The target was a coiled-coil domain-containing protein from Campylobacter, possibly a single domain of it.

Target sequence: MKSVDKVPAQALDQEAMEQMQSQTNPSDEYDTAKDEVEFEAAKAELEQSRSAIDQGFANYIAQNLTPELEELFFAEDKSAFFLAVEKEKEKFIENELAPKMDRVNEVGQKIADKKVGKDMHQAKQEFLKTHPNADFEAMKDFFENEVGAKKQKELLSMAPLDAFNEIYVMMGGEVSQELPKQIEGSYSQDDTSSRDGDLPANRF

Starting nanobody (VHH), numbered sequentially along the chain: QVQLQESGGGLVQAGGSLRLSCAASGNSPNLILMGWYRQAPGKEREFVAGIGVRSTSYADSVKGRFTISRDNAKNTVYLQMNSLKPEDTAVYYCAAYDYAEIRLYWGQGTQVTVSS

The predicted pose of the binder on its target:
């Protein structure tokens, strides 16, 4: 399962998962194996805290019940007391769970970013195989600085390869399935992987 | 589940003493706020005495005559009532707060009658 939120953690242990991923991944930059293990661990930690939250609050309030809160209990009308206790529980839950939820979201976003980056890298390599003379940096600059916001939004909704092809045509390239072959060995220049993340795929 | 059982009520002459007990069954470490309330015929229920982790509190009408205490080993709160007056005649209720369940429990009450 490629969804970062649906991979069952109990199906694989951390070390086995890393071993299997390292054998199939083409590059460490887009490798999500360690991140996926961390994601499942973070989710498990969050769920453990969530399932124990009532006992955690019980321990907390037993040690943090102030005389002012006790005095609210002594009143005949308990409504202010229950409101105050409810507010304390809301604060406790937020302090206990929010950092763990943030960690889950952080790791999940890292995985999603790597998957988008891999897709962009592959699309760049494929585009350059069929357009060996294209200046990909000029295409990025054109998209960022010379394409209006409505057209940028349209391009960002497309598959990456289709967007690259359309940007190329907008800059004066030909609408064709193949470029004239000038030097076929120059296709190996597609290994400029440090630039595949510079085209804003997550904005695309 | 918590159940509260009051005992110790009865008939006593003015100036006399009674000791009420409220025994809690169930989750003993969860009951940290307990108190006594009373309701006389035709009147609203009123606070009498309360005990928390760091405090006790008394209604003005009973200060100096009533003492609240508890025995955590027995899960029991006590109300020592001295120098009783006819005005103290009421049904006395025990109340306890369970902080784990965020729930208030009441006993069934015990009658105290002070004759003049």
């Amino acid at each position: 399962m490629k969804s970062v939120d649906k991979v069952p953690a109990q199906a694989l242990d951390q070390e086995a998962m890393e071993q299997m991923q390292s054998q199939t991944n083409p590059s460490d930059e887009y490798d999500t194996a360690k991140d996926e293990v961390e994601f499942e661990a973070a989710k498990a930690e969050l769920e453990q805290s969530r399932s124990a939250i009532d006992q955690g609050f019980a321990n907390y309030i037993a040690q943090n019940l102030t005389p002012e809160l006790e005095e609210l209990f002594f009143a005949e009308d308990k409504s202010a007391f229950f409101l105050a206790v409810e507010k304390e529980k809301e604060k406790f839950i937020e302090n206990e769970l929010a950092p763990k939820m943030d960690r889950v979201n952080e790791v999940g976003q890292k995985i999603a970013d790597k998957k988008v980056g891999k897709d962009m890298h592959q699309a760049k390599q494929e585009f350059l195989k069929t357009h060996p003379n294209a200046d990909f940096e000029a295409m990025k600059d054109f998209f960022e600085n010379e394409v209006g916001a409505k057209k940028q939004k349209e391009l960002l909704s497309m598959a990456p390869l289709d967007a690259f092809n359309e940007i190329y045509v907008m800059m004066g390239g030909e609408v064709s399935q193949e470029l004239p072959k000038q030097i076929e060995g120059s296709y190996s220049q597609d290994d400029t992987s440090s630039r595949d993340g510079d085209l804003p795929a997550n904005r695309f | 589940q918590v159940q509260l059982q009051e005992s110790g009520g009865g008939l006593v002459q003015a100036g006399g003493s009674l000791r009420l007990s409220c025994a809690a069954s169930g989750n003993s470490p969860n009951l940290i706020l307990m108190g006594w309330y009373r309701q006389a015929p035709g009147k609203e229920r009123e606070f009498v005495a309360g005990i928390g982790v760091r405090s006790t509190s008394y209604a003005d009408s009973v200060k100096g005559r009533f003492t609240i205490s508890r025995d955590n080993a027995k899960n029991t709160v006590y109300l020592q009532m001295n120098s009783l007056k006819p005005e103290d005649t009421a049904v006395y209720y025990c109340a306890a707060y369970d902080y784990a369940e965020i729930r208030l429990y009441w006993g069934q009450g015990t009658q105290v009658t002070v004759s003049s």

No experimental measurements were made, and all structures and binding effects are computational predictions.

The first mutant carried S55->T in the binder's CDR2. The starting design could not be placed reliably on the target, so S55 had no assignable contacts. The mutant ranked about the same, and the starting design remained the running best. Its placement was equally uncertain, which suggested that an extra methyl group was too little to establish an interface.

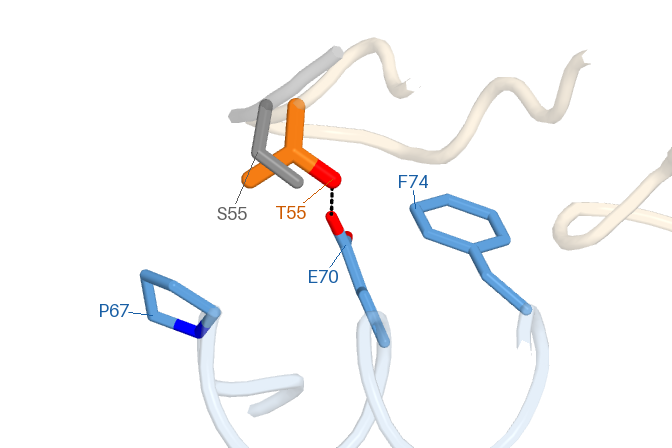
Binder replacement S55->T near target P67, E70 and F74, with the old side chain gray, the new one orange and target residues blue. Here and below, any dashes link polar atoms that lie close in one sampled model; some don't hold up in repeat predictions, and the text doesn't count them.

R54->L/S55->T combined the same replacement with one at the neighbouring CDR2 position, where contacts were likewise undefined. This mutant ranked better and became the running best. L54 lay against target T66, P67 and E70, T55 against P67, and both hydrogen-bonded to E70 through their backbones, with the threonine side chain also bonding to it. Since S55->T alone had made little difference, the leucine probably mattered, alone or with the threonine. It may suit this proline-containing helix start better than a long, charged arginine.

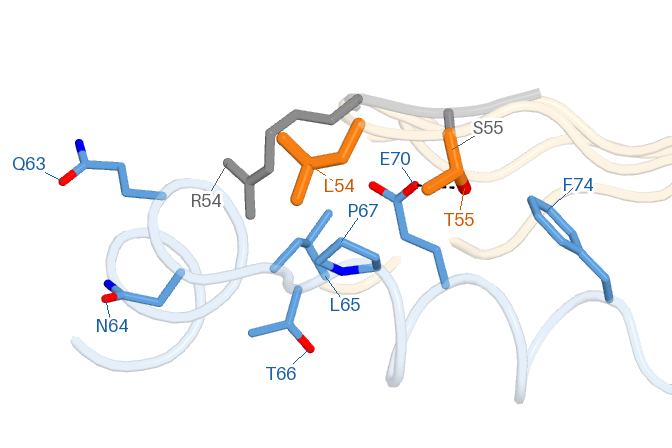
R54->L/S55->T beside target L65, T66, P67 and E70.

Next came G50->S, at a CDR2 glycine that just grazed target F74. The replacement was predicted to be severely damaging, and the mutant had no dependable binding position. The absence of a side chain may be what lets the phenylalanine ring approach the nanobody, in which case even serine would intrude.

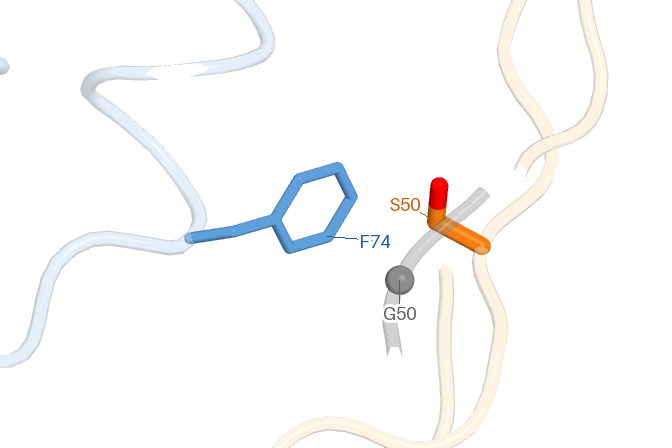
G50->S next to target F74.

In I51->R/G52->E, the binder's isoleucine had been in slight contact with target F74, and its glycine with E70 and F74. The pair ranked far worse, leaving the complex unresolved. A glutamate at 52 could crowd and repel target E70, while arginine at 51 could disturb a position that usually faces the nanobody core. The two effects could not be separated.

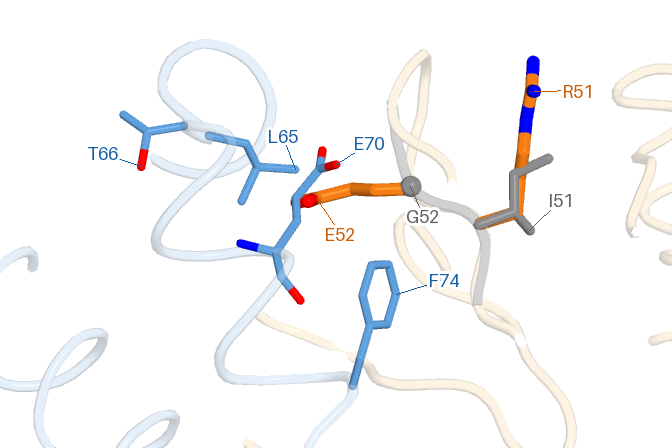
I51->R/G52->E laid onto the earlier design's pose, near target L65, E70 and F74.

I32->L/S57->K altered CDR1 and CDR2 together. Binder I32 had rested against target A62 and L65, while S57 hydrogen-bonded to E71 and touched F74. The mutant was predicted to bind more tightly and took over as the running best. L32 retained only A62, but K57 formed a salt bridge with E71 and still lay along F74. Elsewhere, binder N30 gained a hydrogen bond to target Q55 and contact with A58, and binder Y99 reached F81. Lysine plausibly suits a site where an acid adjoins an aromatic ring, although neither replacement was tested alone.

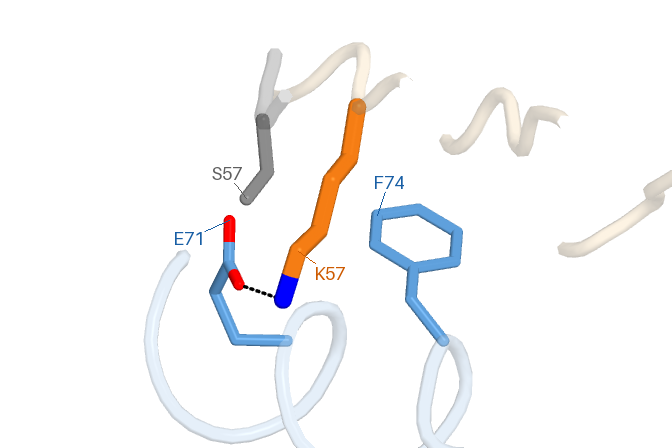
S57->K with target E71 and F74.

The mutant G52->R/L104->S changed the glycine beside target E70 and F74, along with a CDR3 leucine that nestled against target F73, K78 and F82. It ranked much worse, and no reliable complex emerged. Serine would give up nonpolar contact with the phenylalanines, and arginine might not fit where glycine had been; either could have been responsible.

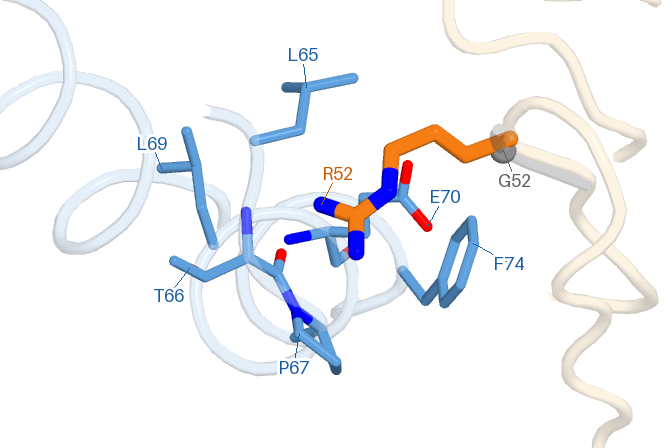
G52->R laid onto the earlier design's pose, among target L65, P67, E70 and F74.

G50->T/G52->R gave side chains to both CDR2 glycines that skimmed target F74, the second of which also approached E70. Binding was predicted to be far weaker, with no well-defined arrangement of the two proteins. This was consistent with a shortage of room against the target helix, particularly as serine had already been damaging at 50.

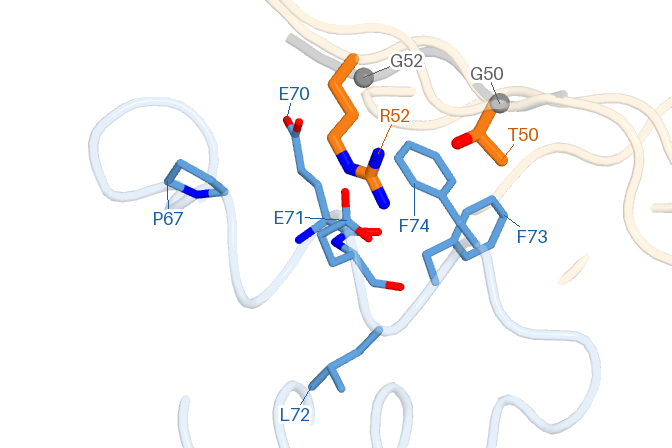
G50->T/G52->R laid onto the earlier design's pose, facing target E70, E71, F73 and F74.

V53->N replaced a CDR2 valine that leaned on target L65 and made a backbone hydrogen bond to E70. The mutant ranked far below the running best. N53 kept the hydrogen bond but lost L65, which binder L32 now touched. Binder N30 also lost target Q55 and A58, and Y99 lost V85. A polar amide was probably a poor partner for leucine, and the backbone bond did not appear sufficient by itself.

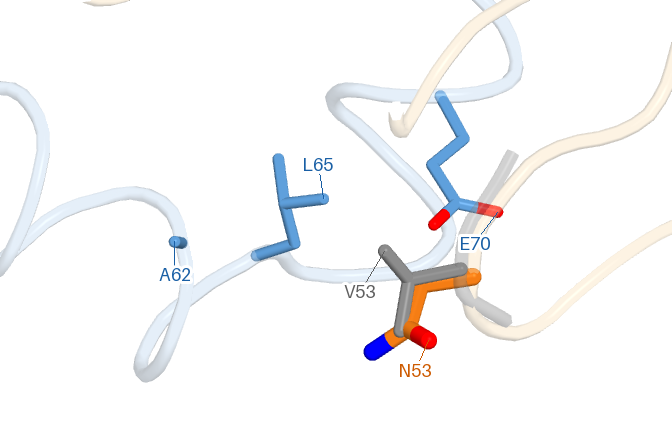
V53->N near target A62, L65 and E70.

G52->R was then made on its own, at the glycine lightly touching target E70 and F74. It was predicted to be highly damaging, and the nanobody could no longer be positioned with confidence. This replacement alone could therefore account for the outcomes of the double mutants containing it. As both charges had fared badly beside E70, side-chain bulk or a need for glycine's backbone flexibility seemed a likelier cause than electrostatics.

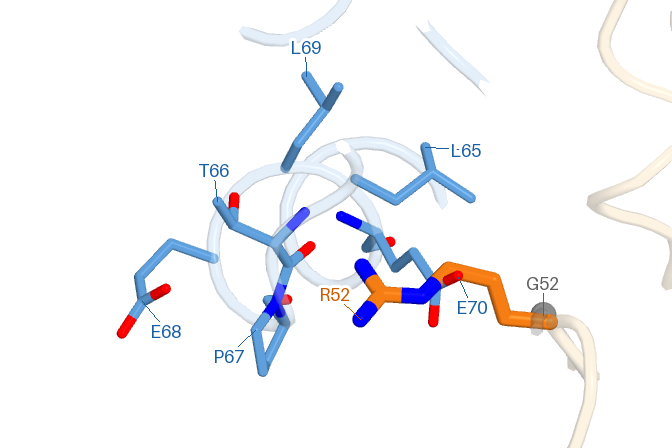
G52->R laid onto the earlier design's pose, beside target L65, T66, P67 and E70.

T55->S/Y99->S shortened two binder residues. T55 had touched target P67 and hydrogen-bonded to E70, while Y99 in CDR3 covered A58, I61, L65, F81 and V85. The mutant was predicted to bind more weakly. S55 preserved the bonds to E70 but lost P67, and S99 only brushed A58, I61 and A62. Binder N30 lost its contacts and L54 parted from L65, whereas L32 gained L65 and framework Y37 gained E76 and a hydrogen bond to the F74 backbone. Uncovering the hydrophobic patch between the target helices was probably the larger cost, though the replacements were not separated.

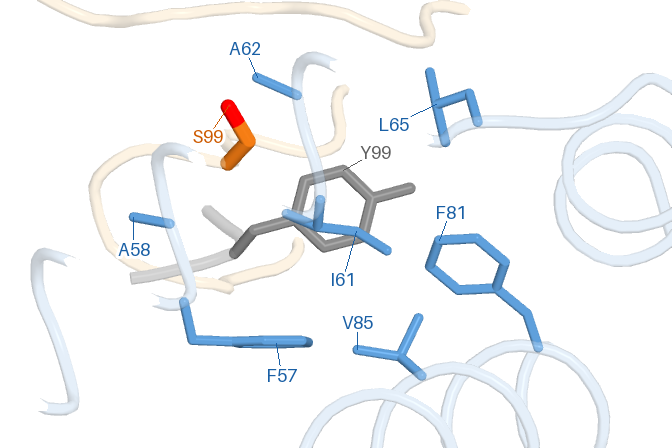
Y99->S facing target A58, I61, A62, L65, F81 and V85.

G50->S/I102->V paired the serine substitution beside target F74 with a shortening of the CDR3 isoleucine that met target F57 and K89. The result ranked far worse and lacked a credible binding mode. Because G50->S had been severely damaging by itself, little could be inferred about valine at 102.

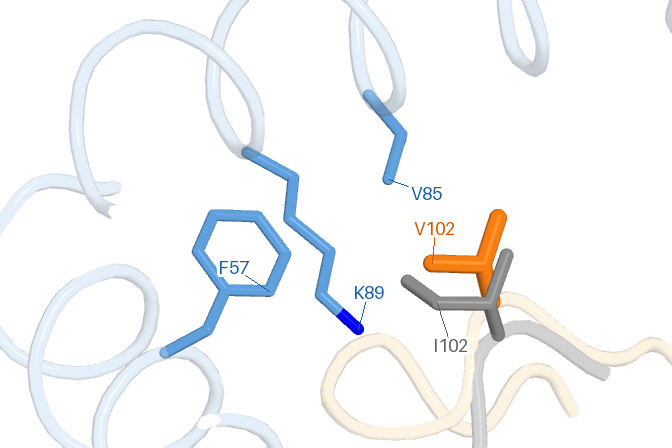
I102->V laid onto the earlier design's pose, near target F57, V85 and K89.

Y99->F removed the hydroxyl from the binder ring lying over target A58, I61, L65, F81 and V85. This replacement was predicted to be advantageous and was carried forward in the new running best. F99 exchanged L65 for target F57 and kept the other contacts, while binder L32 extended to I61 and L65. The gain came despite binder N30 losing its hydrogen bond to Q55 and framework E46 moving near the like-charged target E76. Taken with the serine mutant, this suggested that the patch favored a large ring without a polar group to bury.

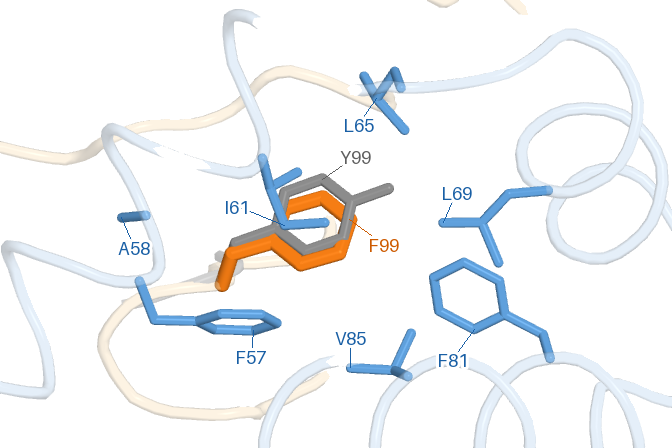
Y99->F among target F57, A58, I61, L65, F81 and V85.

G35->Y/G50->Y put aromatic rings in place of a CDR1 glycine at the edge of target F73 and the CDR2 glycine at the edge of F74. The mutant ranked far worse, with its orientation on the target left uncertain. The tyrosines probably filled space needed by the target's own rings, but position 35 could not be judged apart from 50.

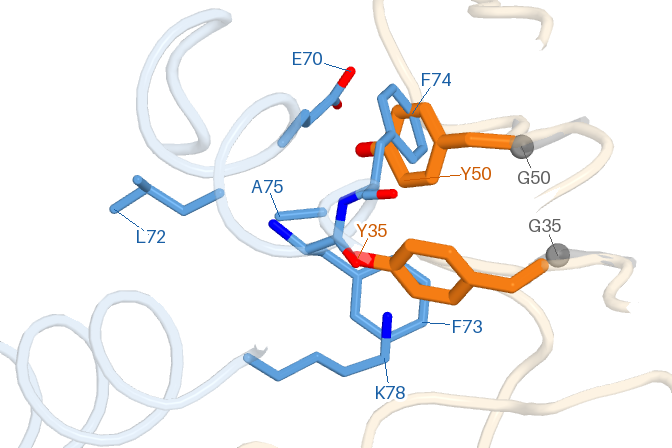
G35->Y/G50->Y laid onto the earlier design's pose, near target F73, F74 and K78.

In L33->N/G50->Y, the tyrosine near target F74 was joined by a change to the CDR1 leucine seated against target E70, F73 and F81. Much weaker binding was predicted, and again no trustworthy complex was obtained. Asparagine would be expected to suit those phenylalanines poorly, yet every mutant altering G50 had ranked far worse, so its contribution remained unknown.

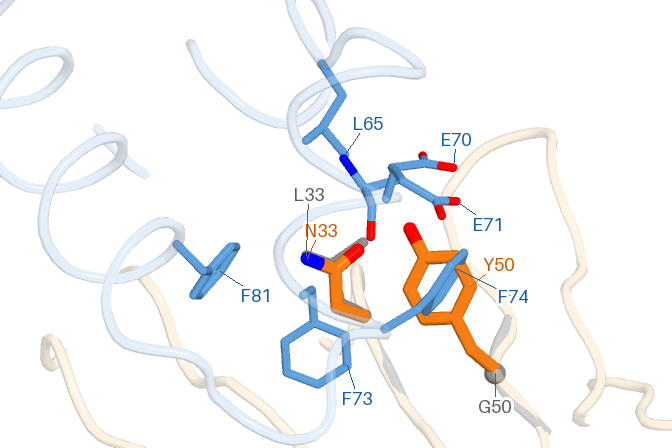
L33->N/G50->Y laid onto the earlier design's pose, by target E70, F73, F74 and F81.

Y97->K concerned a CDR3 tyrosine surrounded by target F73, F81, F82 and V85. The replacement was predicted to be very damaging, and the model no longer settled on a convincing interface. The likely reason was that a broad aromatic surface had been traded for a charge in a site with no acidic partner.

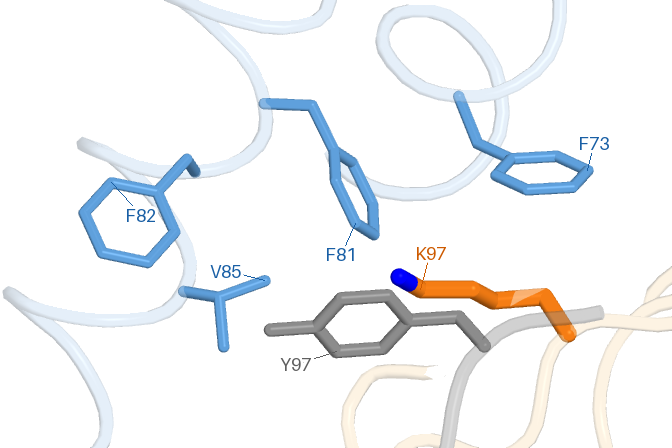
Y97->K among target F73, F81, F82 and V85.

N30->Q/T55->L changed a CDR1 asparagine marginally touching target Q55 and A58, and the CDR2 threonine that met P67 and bonded to E70. The pair was predicted to be tolerated, ranking about level with the running best, which was retained. Q30 only grazed A62. L55 lost the side-chain hydrogen bond but kept the backbone one and spread across P67, E71 and F74, while binder K57 lost some contact with E71. Added nonpolar contact may have offset the missing bond.

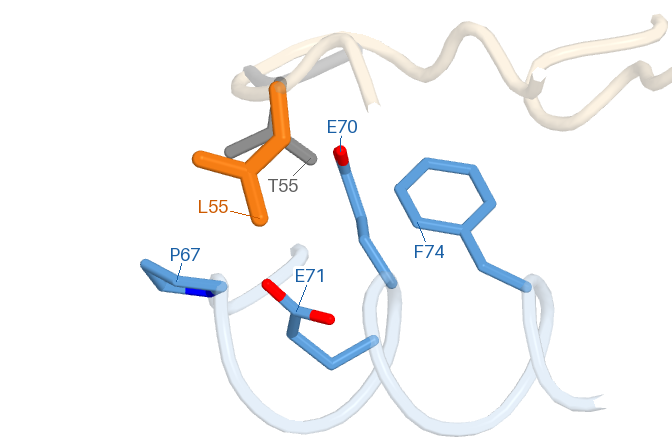
T55->L beside target P67, E70, E71 and F74.

L33->Y/K57->I enlarged the binder leucine against target E70, F73 and F81 and replaced the lysine that touched F74 and formed a salt bridge with E71. This mutant ranked far worse. Y33 kept the leucine's contacts and added L65, while I57 still touched E71 and F74 without the salt bridge. Binder L32 lost I61, E46 and F47 moved away from E76, and N30 regained its bond to Q55. The lost charge pair or crowding by tyrosine may have contributed, but the contacts did not fully explain so large a drop.

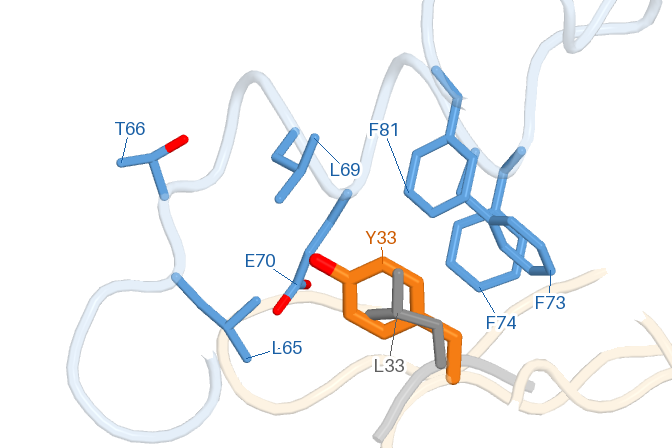
L33->Y near target L65, E70, F73 and F81.

The best design overall was the Y99->F mutant, carrying I32->L/R54->L/S55->T/S57->K/Y99->F relative to the start. It ranked far better than the starting nanobody, and its predicted interface was of moderate confidence.

Final sequence: QVQLQESGGGLVQAGGSLRLSCAASGNSPNLLLMGWYRQAPGKEREFVAGIGVLTTKYADSVKGRFTISRDNAKNTVYLQMNSLKPEDTAVYYCAAYDFAEIRLYWGQGTQVTVSS

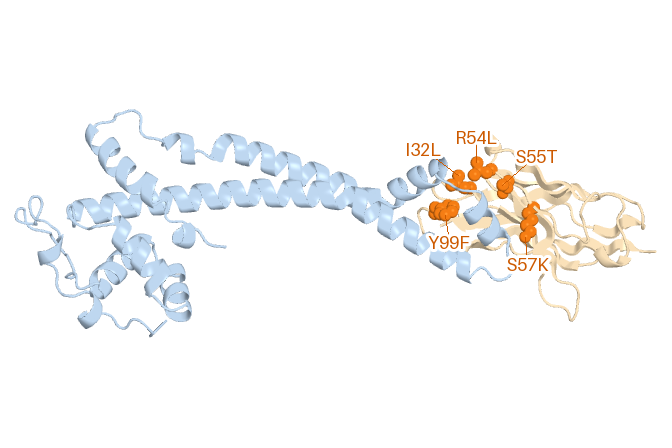
The whole final complex, with the target pale blue, the binder pale orange and the side chains that differ from the start as orange spheres.

For this target, the predictions favored nonpolar coverage of a helical surface rich in phenylalanine. The clearest preferences were for an aromatic residue at binder 97, against target F73, F81, F82 and V85, and for phenylalanine at 99, against target F57, A58, I61, F81 and V85. Binder L32, L33, I102 and L104 extended this coverage, though none was tested singly. In CDR2, the favored design had hydrophobic residues at 53 and 54, backbone hydrogen bonds from 53 to 55 to target E70, threonine at 55 (with leucine apparently tolerated) and lysine at 57 opposite target E71. Framework Y37 hydrogen-bonded to target K78, and F47 met F74 and E76. The predictions argued against giving side chains to binder G50 or G52, and against polar or charged replacements at 53, 97 and probably 99, where the target offered mainly hydrocarbon.